# Antibody variants against Chlamydia UPF0235 protein CPn_0497

The binder covers a surface formed by two helices, a short stretch of strand and the C-terminal tail of the Chlamydia UPF0235 protein CPn_0497/CP_0257/CPj0497/CpB0517. It is an antibody Fv, followed here through a ranked series of variants. Nothing is measured experimentally: all structures and binding effects are computational predictions.

Target sequence: MDDSWILEVKVTPKAKENKIVGFDGQALKVRVTEPPEKGKANDAVISLLAKALSLPKRDVTLIAGETSRKKKFLLPNRVQDIIFSLHIDV

Starting design: VH: EVQLVQSGAEVKKPGSSVKVSCKASGGIFHFSVISWVRQAPGQGLEWMGGIILLIDTANYAQKFQGRVTITADESTSTAYMELSSLRSEDTAVYYCARKLLGKGPEDIVSWGQGTLVTVSS VL: NFMLTQPHSVSESPGKTVTISCTRSSGSIRRKYLYWYQQRPGSAPTTVIYRGNERPSGVPDRFSGSIDSSSNSASLTISGLKTEDEADYYCQSGGKNGVLMVFGGGTKLTVL

This is the structural model for those sequences.
Amino acid sequence: MDDSWILEVKVTPKAKENKIVGFDGQALKVRVTEPPEKGKANDAVISLLAKALSLPKRDVTLIAGETSRKKKFLLPNRVQDIIFSLHIDV
Amino acid sequence: EVQLVQSGAEVKKPGSSVKVSCKASGGIFHFSVISWVRQAPGQGLEWMGGIILLIDTANYAQKFQGRVTITADESTSTAYMELSSLRSEDTAVYYCARKLLGKGPEDIVSWGQGTLVTVSS
Amino acid sequence: NFMLTQPHSVSESPGKTVTISCTRSSGSIRRKYLYWYQQRPGSAPTTVIYRGNERPSGVPDRFSGSIDSSSNSASLTISGLKTEDEADYYCQSGGKNGVLMVFGGGTKLTVL
């Protein structure tokens, strides 16, 4: 597995919409409509990230936090700079 | 090469609305951050609002909240700014400005040519 | 939430060097989010410096940018001044969201 990096994501399940909100410190905040049970929120986050970044779903891998709101995803390096461009000046 | 082409000049009456378009070329439009900035005669640059297409999120300056709507159409690579309830003090040149998410050339802000909107009775 | 302050005008002779300052009122000035624009009369702004000290293709290397953390300011320096450099110059920084642009008041450069 070459050219990958780890993105920390903070998930709000049962939200009114599927949306990438923006960074809160080191973590990307994400809302999904799906409930947390039976991996439904996890699948929604994978789909949301893949769609936003124009990646196939197989390139978005949940590697930590399966049952936690704080999750880690393995992503290709080619989208790292795009995601990090969302950081804001504080 | 990133280019932004805006719609032509408009003359409007007070109380009406104007919708200015900004067609982008160059780069992947989905990764655009597009801002709208106006300049009244003899004045400086004033930020009105902008949109991040990747996350489909628009933000507006407090001064314009409730009067401005910023949208984008990915199929035509065009952003729009609509300003309602026009007043004489809204007479200005309206610019779109774009940067692309990412490193290097994608960070450079490119400007449209400007659209003069004149509000007079 | 913060302001950028520039001198109202500066002037200098052809061939000389001028520096235009841009001071941030609160919070630390950050090179990564800092831009300089040139605007000639009747024209749209064009970028002359991005990320505090980088030049777009086509901008002469006599244009340079720098940050001074101790005074919480940025500077645009133009050496070897030419009459075509006569323009308004704006500094701009990003803000609290990913689209906010905070502009300085602009500096009119006159080349005598």
């Amino acid at each position: 597995m070459d050219d990958s990096w780890i993105l920390e994501v903070k998930v709000t399940p049962k939200a009114k919409e599927n949306k990438i909100v923006g960074f809160d410190g080191q973590a990307l905040k994400v809302r999904v409509t799906e409930p947390p049970e039976k991996g439904k929120a996890n699948d929604a986050v994978i789909s949301l990230l893949a769609k936003a970044l124009s990646l196939p779903k197989r390139d978005v891998t949940l590697i930590a936090g399966e049952t936690s709101r704080k999750k880690k995803f393995l992503l290709p390096n080619r989208v790292q700079d795009i995601i990090f461009s969302l950081h804001i000046d504080v | 090469e990133v280019q932004l082409v805006q719609s032509g000049a408009e003359v409007k009456k007070p109380g009406s609305s104007v919708k200015v378009s900004c067609k982008a070329s160059g780069g992947i439009f989905h990764f655009s951050v597009i801002s709208w900035v106006r300049q009244a005669p003899g004045q400086g640059l004033e930020w009105m609002g902008g949109i991040i297409l990747l996350i489909d999120t628009a933000n507006y300056a407090q001064k314009f909240q409730g009067r401005v709507t910023i949208t984008a159409d990915e199929s035509t690579s065009t952003a729009y700014m609509e300003l309602s309830s026009l007043r004489s003090e809204d007479t200005a040149v309206y610019y779109c400005a774009r940067k692309l998410l990412g490193k290097g050339p994608e960070d450079i802000v490119s400007w449209g040519q400007g659209t003069l909107v004149t509000v007079s009775s | 939430n913060f302001m950028l302050t520039q001198p109202h005008s500066v002037s200098e002779s052809p061939g000389k060097t001028v520096t235009i300052s841009c001071t941030r009122s609160s919070g630390s000035i950050r090179r990564k989010y800092l831009y300089w624009y040139q605007q000639r009369p009747g024209s749209a702004p064009t970028t002359v410096i991005y990320r505090g000290n980088e030049r777009p293709s086509g901008v002469p290397d006599r244009f340079s940018g720098s940050i001074d953390s101790s005074s919480n300011s940025a500077s645009l320096t133009i050496s070897g001044l030419k009459t075509e450099d006569e323009a308004d110059y704006y500094c701009q920084s990003g803000g609290k969201n990913g689209v906010l642009m905070v502009f300085g008041g602009g500096t009119k450069l006159t080349v005598l």

Numbering runs sequentially along each chain and follows no antibody scheme. Binder residues carry the prefix VH or VL, and unprefixed residues belong to the target.

At the start, CDR-H1 meets the helices at A52 and I82, while CDR-H2 reaches from K19 and I20 on the strand to A52 and L86. CDR-H3 lies against the last helix at D81, I82 and S85, and CDR-L1 meets D89 in the tail.

## Trial 1: VH F31->P, VH L54->E, VL N97->H

Problem: What happens with proline in CDR-H1, glutamate in CDR-H2 and histidine in CDR-L3?

Solution: The variant is predicted to bind far worse than the start, and it cannot be placed reliably on the target. Beforehand, VH F31 rests on I82, VH L54 sits against A52 and L86, and VL N97 grazes I88. Losing an aromatic ring and bringing charge to a nonpolar patch could both be costly, though neither is tested alone.

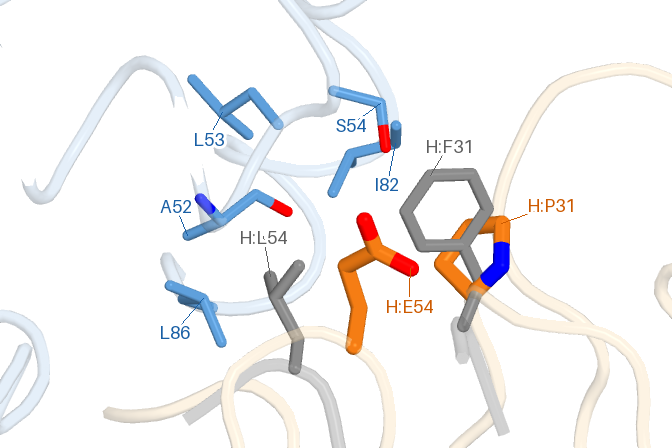
VH L54->E and VH F31->P near A52, I82 and L86, with old side chains gray, new ones orange and target residues blue. Each close-up shows one of several predicted models, with close polar atoms joined by dashes; the discussion ignores those that don't recur across predictions.

## Trial 2: VH N59->Y, VH E106->R

Problem: How does the design fare with tyrosine in CDR-H2 and a charge reversal in CDR-H3?

Solution: The pair is expected to enhance affinity and is carried forward. Neither old residue has a steady target contact. Now VH Y59 brushes V21 and VH R106 brushes I82, while VH L54 loses its packing on L86. Such light contacts do not explain the gain.

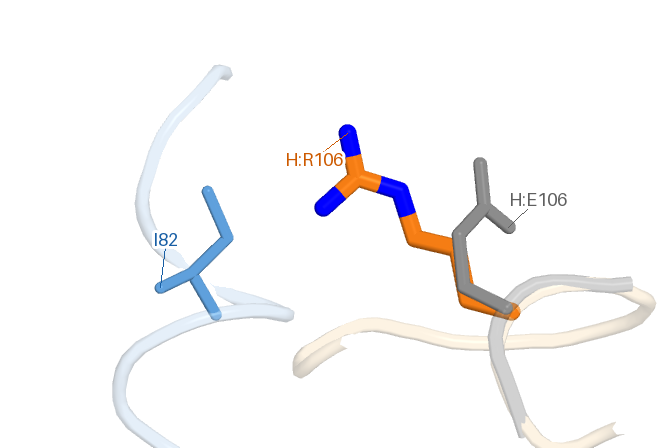
VH E106->R beside target I82.

## Trial 3: VH T57->W, VH G102->F, VL K96->M

Problem: What do hydrophobic replacements in CDR-H2, CDR-H3 and CDR-L3 do?

Solution: By the model, this variant is far less likely to bind than the best design so far. There, VH T57 hydrogen-bonds to K19, the VH G102 backbone bonds to S85, and VL K96 skims I88 and V90. The variant has no dependable pose, perhaps because the new rings crowd these hydrogen-bonding sites.

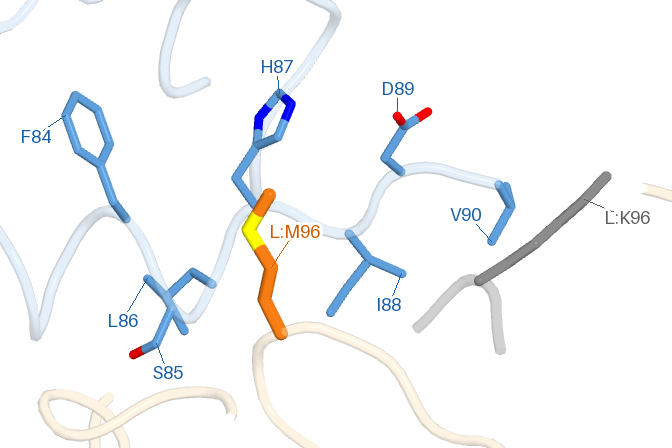
VL K96->M, overlaid on the earlier pose, near I88, D89 and V90.

## Trial 4: VH T57->R, VH K103->P

Problem: What follows from arginine in CDR-H2 with proline in CDR-H3?

Solution: The modelled interaction gets much weaker, with no trustworthy placement. The mutations replace VH T57, which bonds to K19, and VH K103, which lies against D81. Proline may distort the loop, and it also removes a positive charge beside an acidic residue.

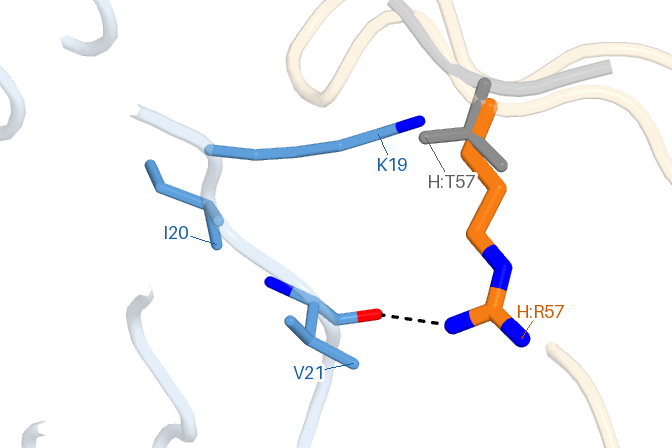
VH T57->R near K19, I20 and V21.

## Trial 5: VH T57->R

Problem: What does the CDR-H2 arginine do alone?

Solution: It is expected to reduce affinity. VH R57 trades threonine's hydrogen bond with K19 for one with the V21 backbone, and the VH I55 backbone also releases K19. The penalty is milder than in trial 4, suggesting that the proline adds harm there.

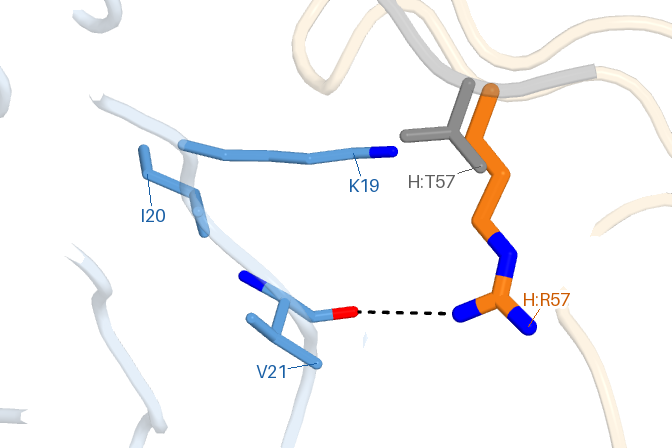
VH T57->R beside the target's K19, I20 and V21.

## Trial 6: VH H30->W, VL G95->M, VL N97->W

Problem: How do larger side chains in CDR-H1 and CDR-L3 affect the design?

Solution: They are expected to hurt greatly. Before the change, VH H30 hydrogen-bonds to the A52 backbone and both VL positions lightly touch I88. Afterwards no convincing complex emerges. Crowding or loss of the histidine's bond could be responsible.

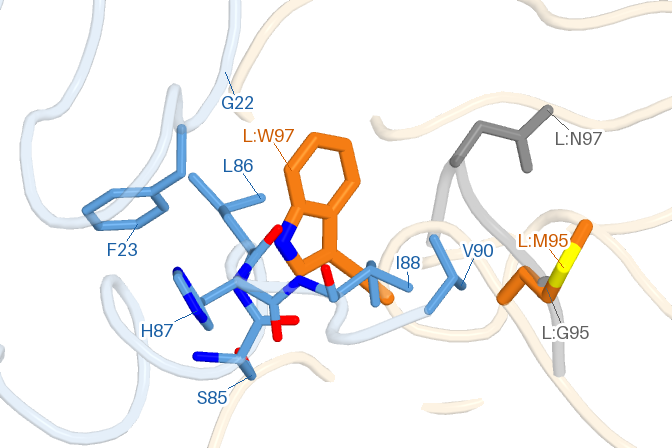
VL N97->W and VL G95->M, overlaid on the earlier pose, near L86, H87 and I88.

## Trial 7: VH L54->Y, VH L101->H, VH G102->A

Problem: What comes of tyrosine in CDR-H2 with histidine and alanine in CDR-H3?

Solution: Predicted binding is far worse, and the pose shifts. VH Y54 leaves A52 to pack on I82 and L86, bonding to S85 and the I82 backbone. However, VH H101 keeps only S85 of leucine's partners I82, S85 and L86, and VH A102 loses glycine's backbone bond to S85. VH I55 also releases K19, and VH K103 leaves D81. Tyrosine's new contacts apparently cannot offset these losses.

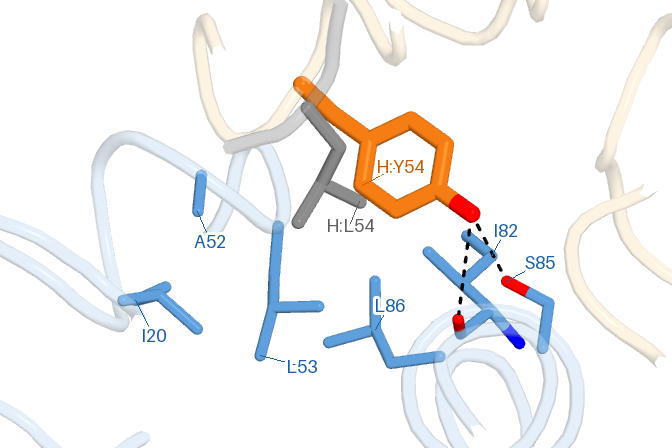
VH L54->Y among A52, I82, S85 and L86.

## Trial 8: VH F31->L, VH Y59->F, VL G98->M

Problem: What is the effect of leucine in CDR-H1, phenylalanine in CDR-H2 and methionine in CDR-L3?

Solution: The modelled interaction gets weaker. VH L31 keeps the I82 contact, and VL M98 packs against S85, where glycine only grazes I88. VH H30 gains packing on A52, and VH L54 on I20 and L86. Against that, VH F59 loses touch with V21 and VH I55 loses its K19 bond. These mixed changes single out no cause.

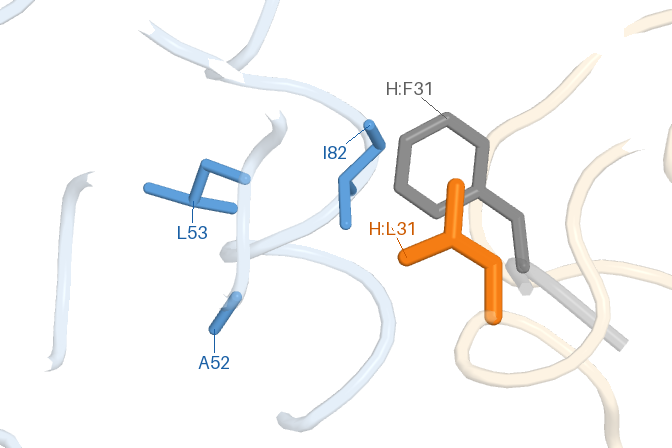
VH F31->L near A52, L53 and I82.

## Trial 9: VH L101->I

Problem: What happens when this CDR-H3 leucine becomes its isomer?

Solution: The model makes binding far less likely and settles on no reliable pose. Leucine nestles against I82, S85 and L86 on the last helix. Isoleucine is similarly hydrophobic but branches nearer the backbone, so shape seems to matter here.

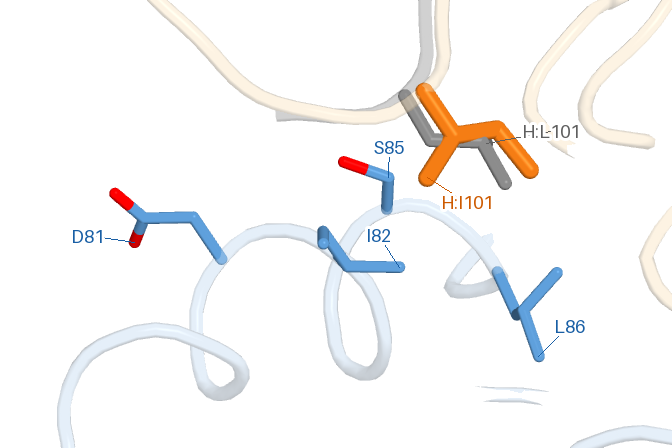
VH L101->I near D81, I82, S85 and L86.

## Trial 10: VH L101->D

Problem: How does aspartate fare at the same position?

Solution: It is expected to reduce affinity sharply, and the binder's placement becomes uncertain. A short, charged side chain is probably a poor substitute for leucine against nonpolar I82 and L86, since burying a charge costs it favorable contact with water.

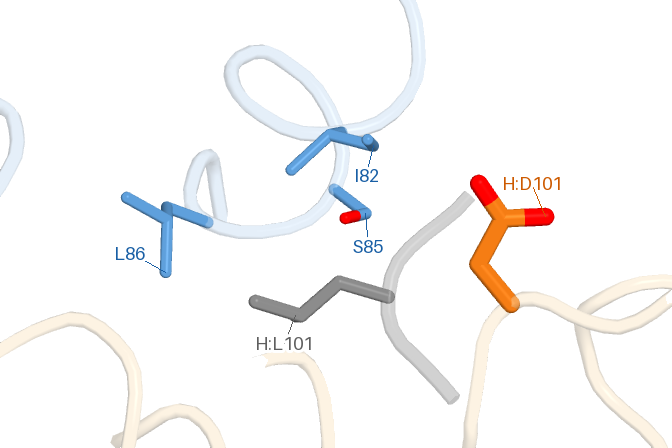
VH L101->D, overlaid on the earlier pose, near I82, S85 and L86.

## Trial 11: VL K96->R

Problem: What does exchanging one basic residue for another in CDR-L3 do?

Solution: The variant is predicted to bind better and becomes the best design so far. Where lysine only skims I88 and V90, arginine packs against S85 and H87 and holds D89 through a salt bridge and a backbone hydrogen bond. Its broad guanidinium group may reach the acidic tail more readily. Elsewhere, VH L54 regains L86, VH Y59 settles on I88 and VL F2 meets V90.

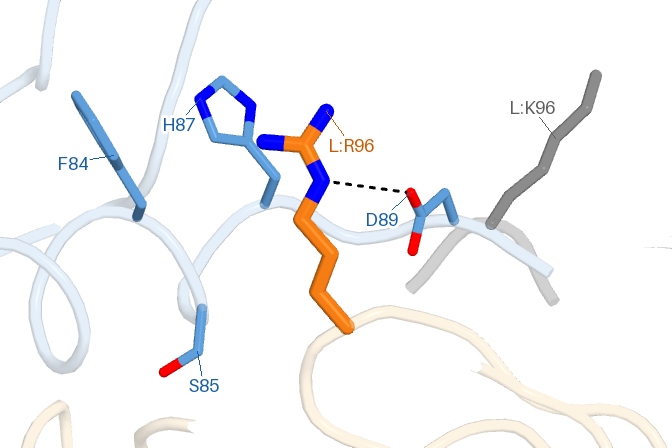
VL K96->R near S85, H87 and D89, with the old binder overlaid on the new pose.

## Trial 12: VL N97->V

Problem: What if the neighboring CDR-L3 asparagine becomes valine?

Solution: The mutation is expected to hurt. In the best design so far, VL N97 hydrogen-bonds to the backbone of S85 and H87. Valine's side chain cannot do this and merely brushes I88, which probably contributes to the loss. VH L54, VH Y59 and VL R96 also lose packing on L86, I88 and S85 respectively, despite new VL contacts with D89 and V90.

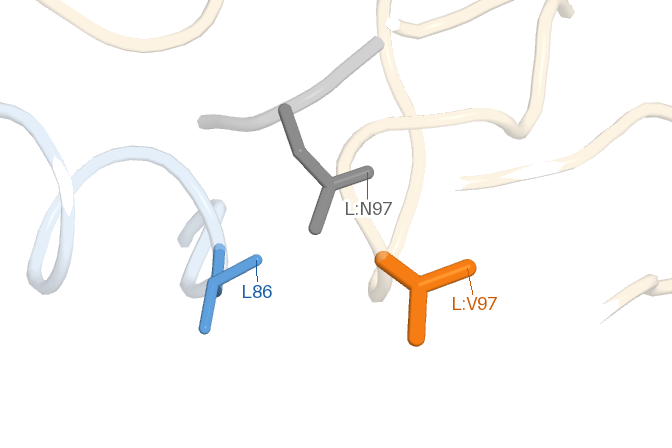
VL N97->V near L86, with the old binder overlaid on the new pose.

## Trial 13: VH D56->N

Problem: What results from neutralizing this CDR-H2 aspartate?

Solution: The design is predicted to bind worse. The backbone bond to K19 survives, but packing is lost between VH L54 and L86, VL R96 and S85, and VL L100 and I88. Aspartate's charge may help attract K19, though the local contacts do not explain those distant losses.

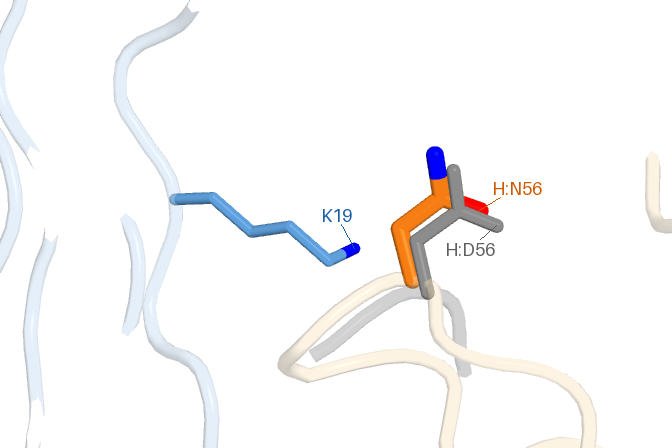
VH D56->N beside target K19.

## Trial 14: VH Y59->N, VH D107->R, VL N97->G

Problem: How do asparagine in CDR-H2, arginine in CDR-H3 and glycine in CDR-L3 combine?

Solution: Binding is less likely, by the model. VH N59 gives up the packing on I88, VL G97 lacks asparagine's bonds to S85 and H87, and VH R107 just reaches S85, where aspartate has no steady contact. VL Y33 gains I88 and D89, but VL F2 and VL R30 release the tail. A looser hold on the tail may explain the result.

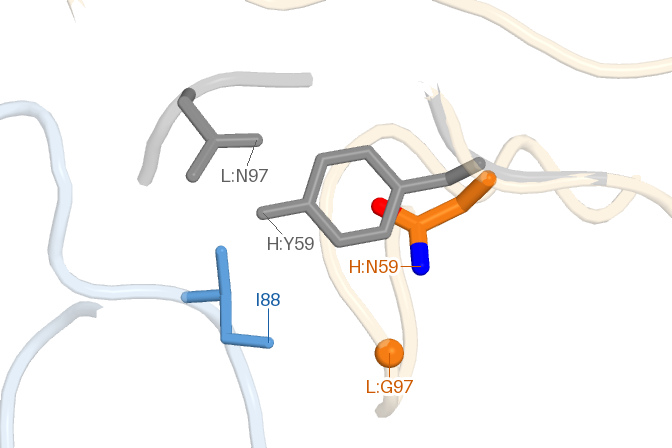
VL N97->G and VH Y59->N near I88, with the old binder overlaid on the new pose.

## Trial 15: VH L101->Y

Problem: What does an aromatic ring do in place of the CDR-H3 leucine?

Solution: The modelled interaction becomes far weaker, without a credible pose. Tyrosine may be too large for the space leucine fills against I82, S85 and L86. Together with the isoleucine and aspartate results, this suggests a site selective for both shape and chemistry.

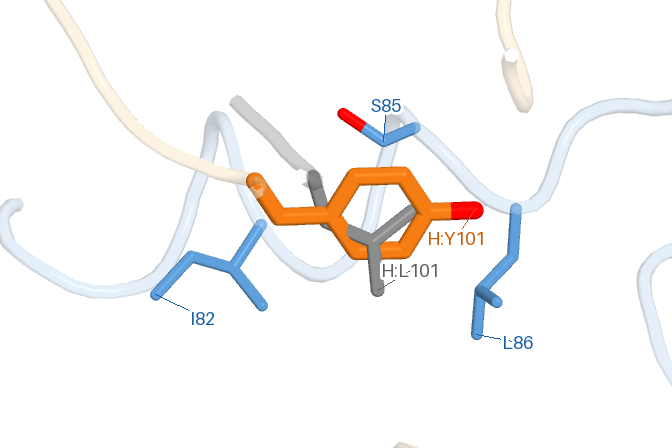
VH L101->Y near I82, S85 and L86.

## Trial 16: VH F31->L, VH T57->R, VL N97->G

Problem: How do leucine in CDR-H1, arginine in CDR-H2 and glycine in CDR-L3 combine?

Solution: Together they are expected to enhance affinity greatly, and all three are carried forward. VH L31 keeps I82 but drops L53, and VH R57 loses threonine's K19 bond without finding a steady partner. VL G97 replaces asparagine's bonds with a backbone-to-backbone bond to S85. VH I55 and VH D56 release K19 and VL F2 leaves V90, while VH I52 gains packing on I88, VH L54 on I20 and VH I55 on V21.

Each mutation appears earlier in a losing variant, so context matters and none earns sole credit. Together they may let CDR-H2 exchange polar contacts for closer hydrophobic packing.

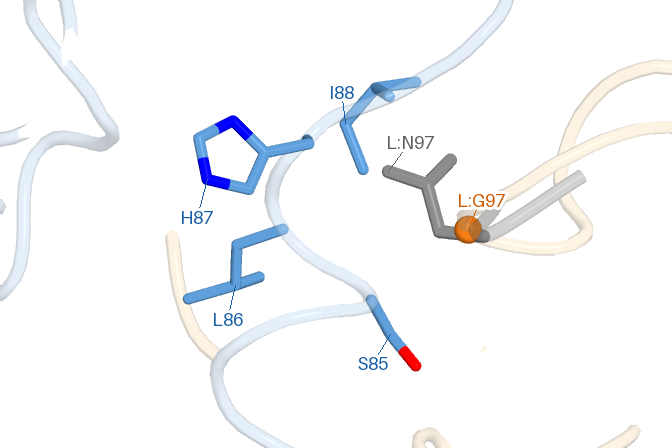
VL N97->G near S85, L86, H87 and I88.

## Trial 17: VH Y59->N

Problem: What happens when this CDR-H2 position alone returns to asparagine?

Solution: The reversal is expected to hurt badly. Tyrosine lies against I88 and V90, whereas asparagine makes no lasting contact. A new salt bridge between VH K103 and D81 does not compensate, suggesting that the ring's cover of the nonpolar tail matters more.

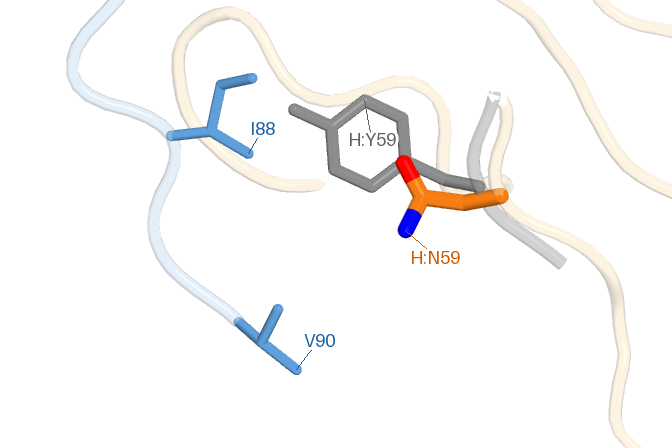
VH Y59->N near I88 and V90.

## The resulting design

The best design overall comes from trial 16 and is predicted to bind far better than the start, with a confidently modelled interface. It carries VH F31->L, VH T57->R, VH N59->Y, VH E106->R, VL K96->R and VL N97->G.

Final sequence: VH: EVQLVQSGAEVKKPGSSVKVSCKASGGIFHLSVISWVRQAPGQGLEWMGGIILLIDRAYYAQKFQGRVTITADESTSTAYMELSSLRSEDTAVYYCARKLLGKGPRDIVSWGQGTLVTVSS VL: NFMLTQPHSVSESPGKTVTISCTRSSGSIRRKYLYWYQQRPGSAPTTVIYRGNERPSGVPDRFSGSIDSSSNSASLTISGLKTEDEADYYCQSGGRGGVLMVFGGGTKLTVL

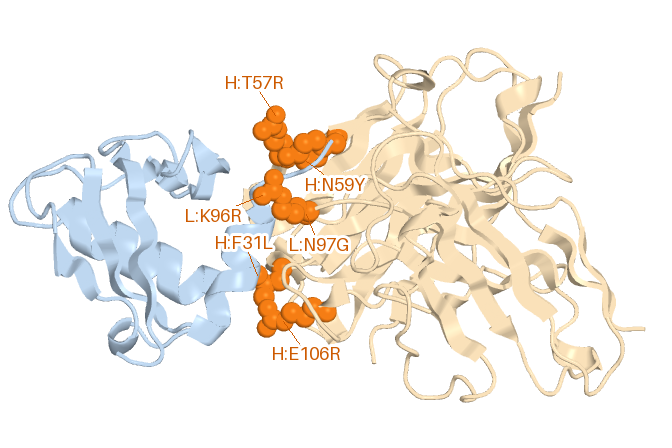
The whole final complex, with the target pale blue, the binder pale orange and side chains that differ from the start as orange spheres.

## What this target wants from a binder

The predictions favor closely fitted hydrophobic contacts bordered by polar ones. Single mutations give the clearest support to leucine at VH 101 against I82, S85 and L86, tyrosine at VH 59 over I88 and V90, and arginine at VL 96 pairing with D89.

The favored model also places aliphatic side chains at VH 31, VH 52, VH 54 and VH 55, covering I20, V21, A52, I82, L86 and I88. Glycines at VH 102 and VL 97 offer backbone bonds to S85, VH H30 bonds to the backbone of K51 and A52, and VH K103 holds D81. VH L31, VH R57 and VL G97 are supported only as a set.

The predictions disfavor changing the branching, size or charge of VH L101, neutralizing VH D56, and putting valine at VL 97. Combinations that bring proline or tryptophan into the contact loops also fare poorly, although the blame there cannot be assigned to one residue.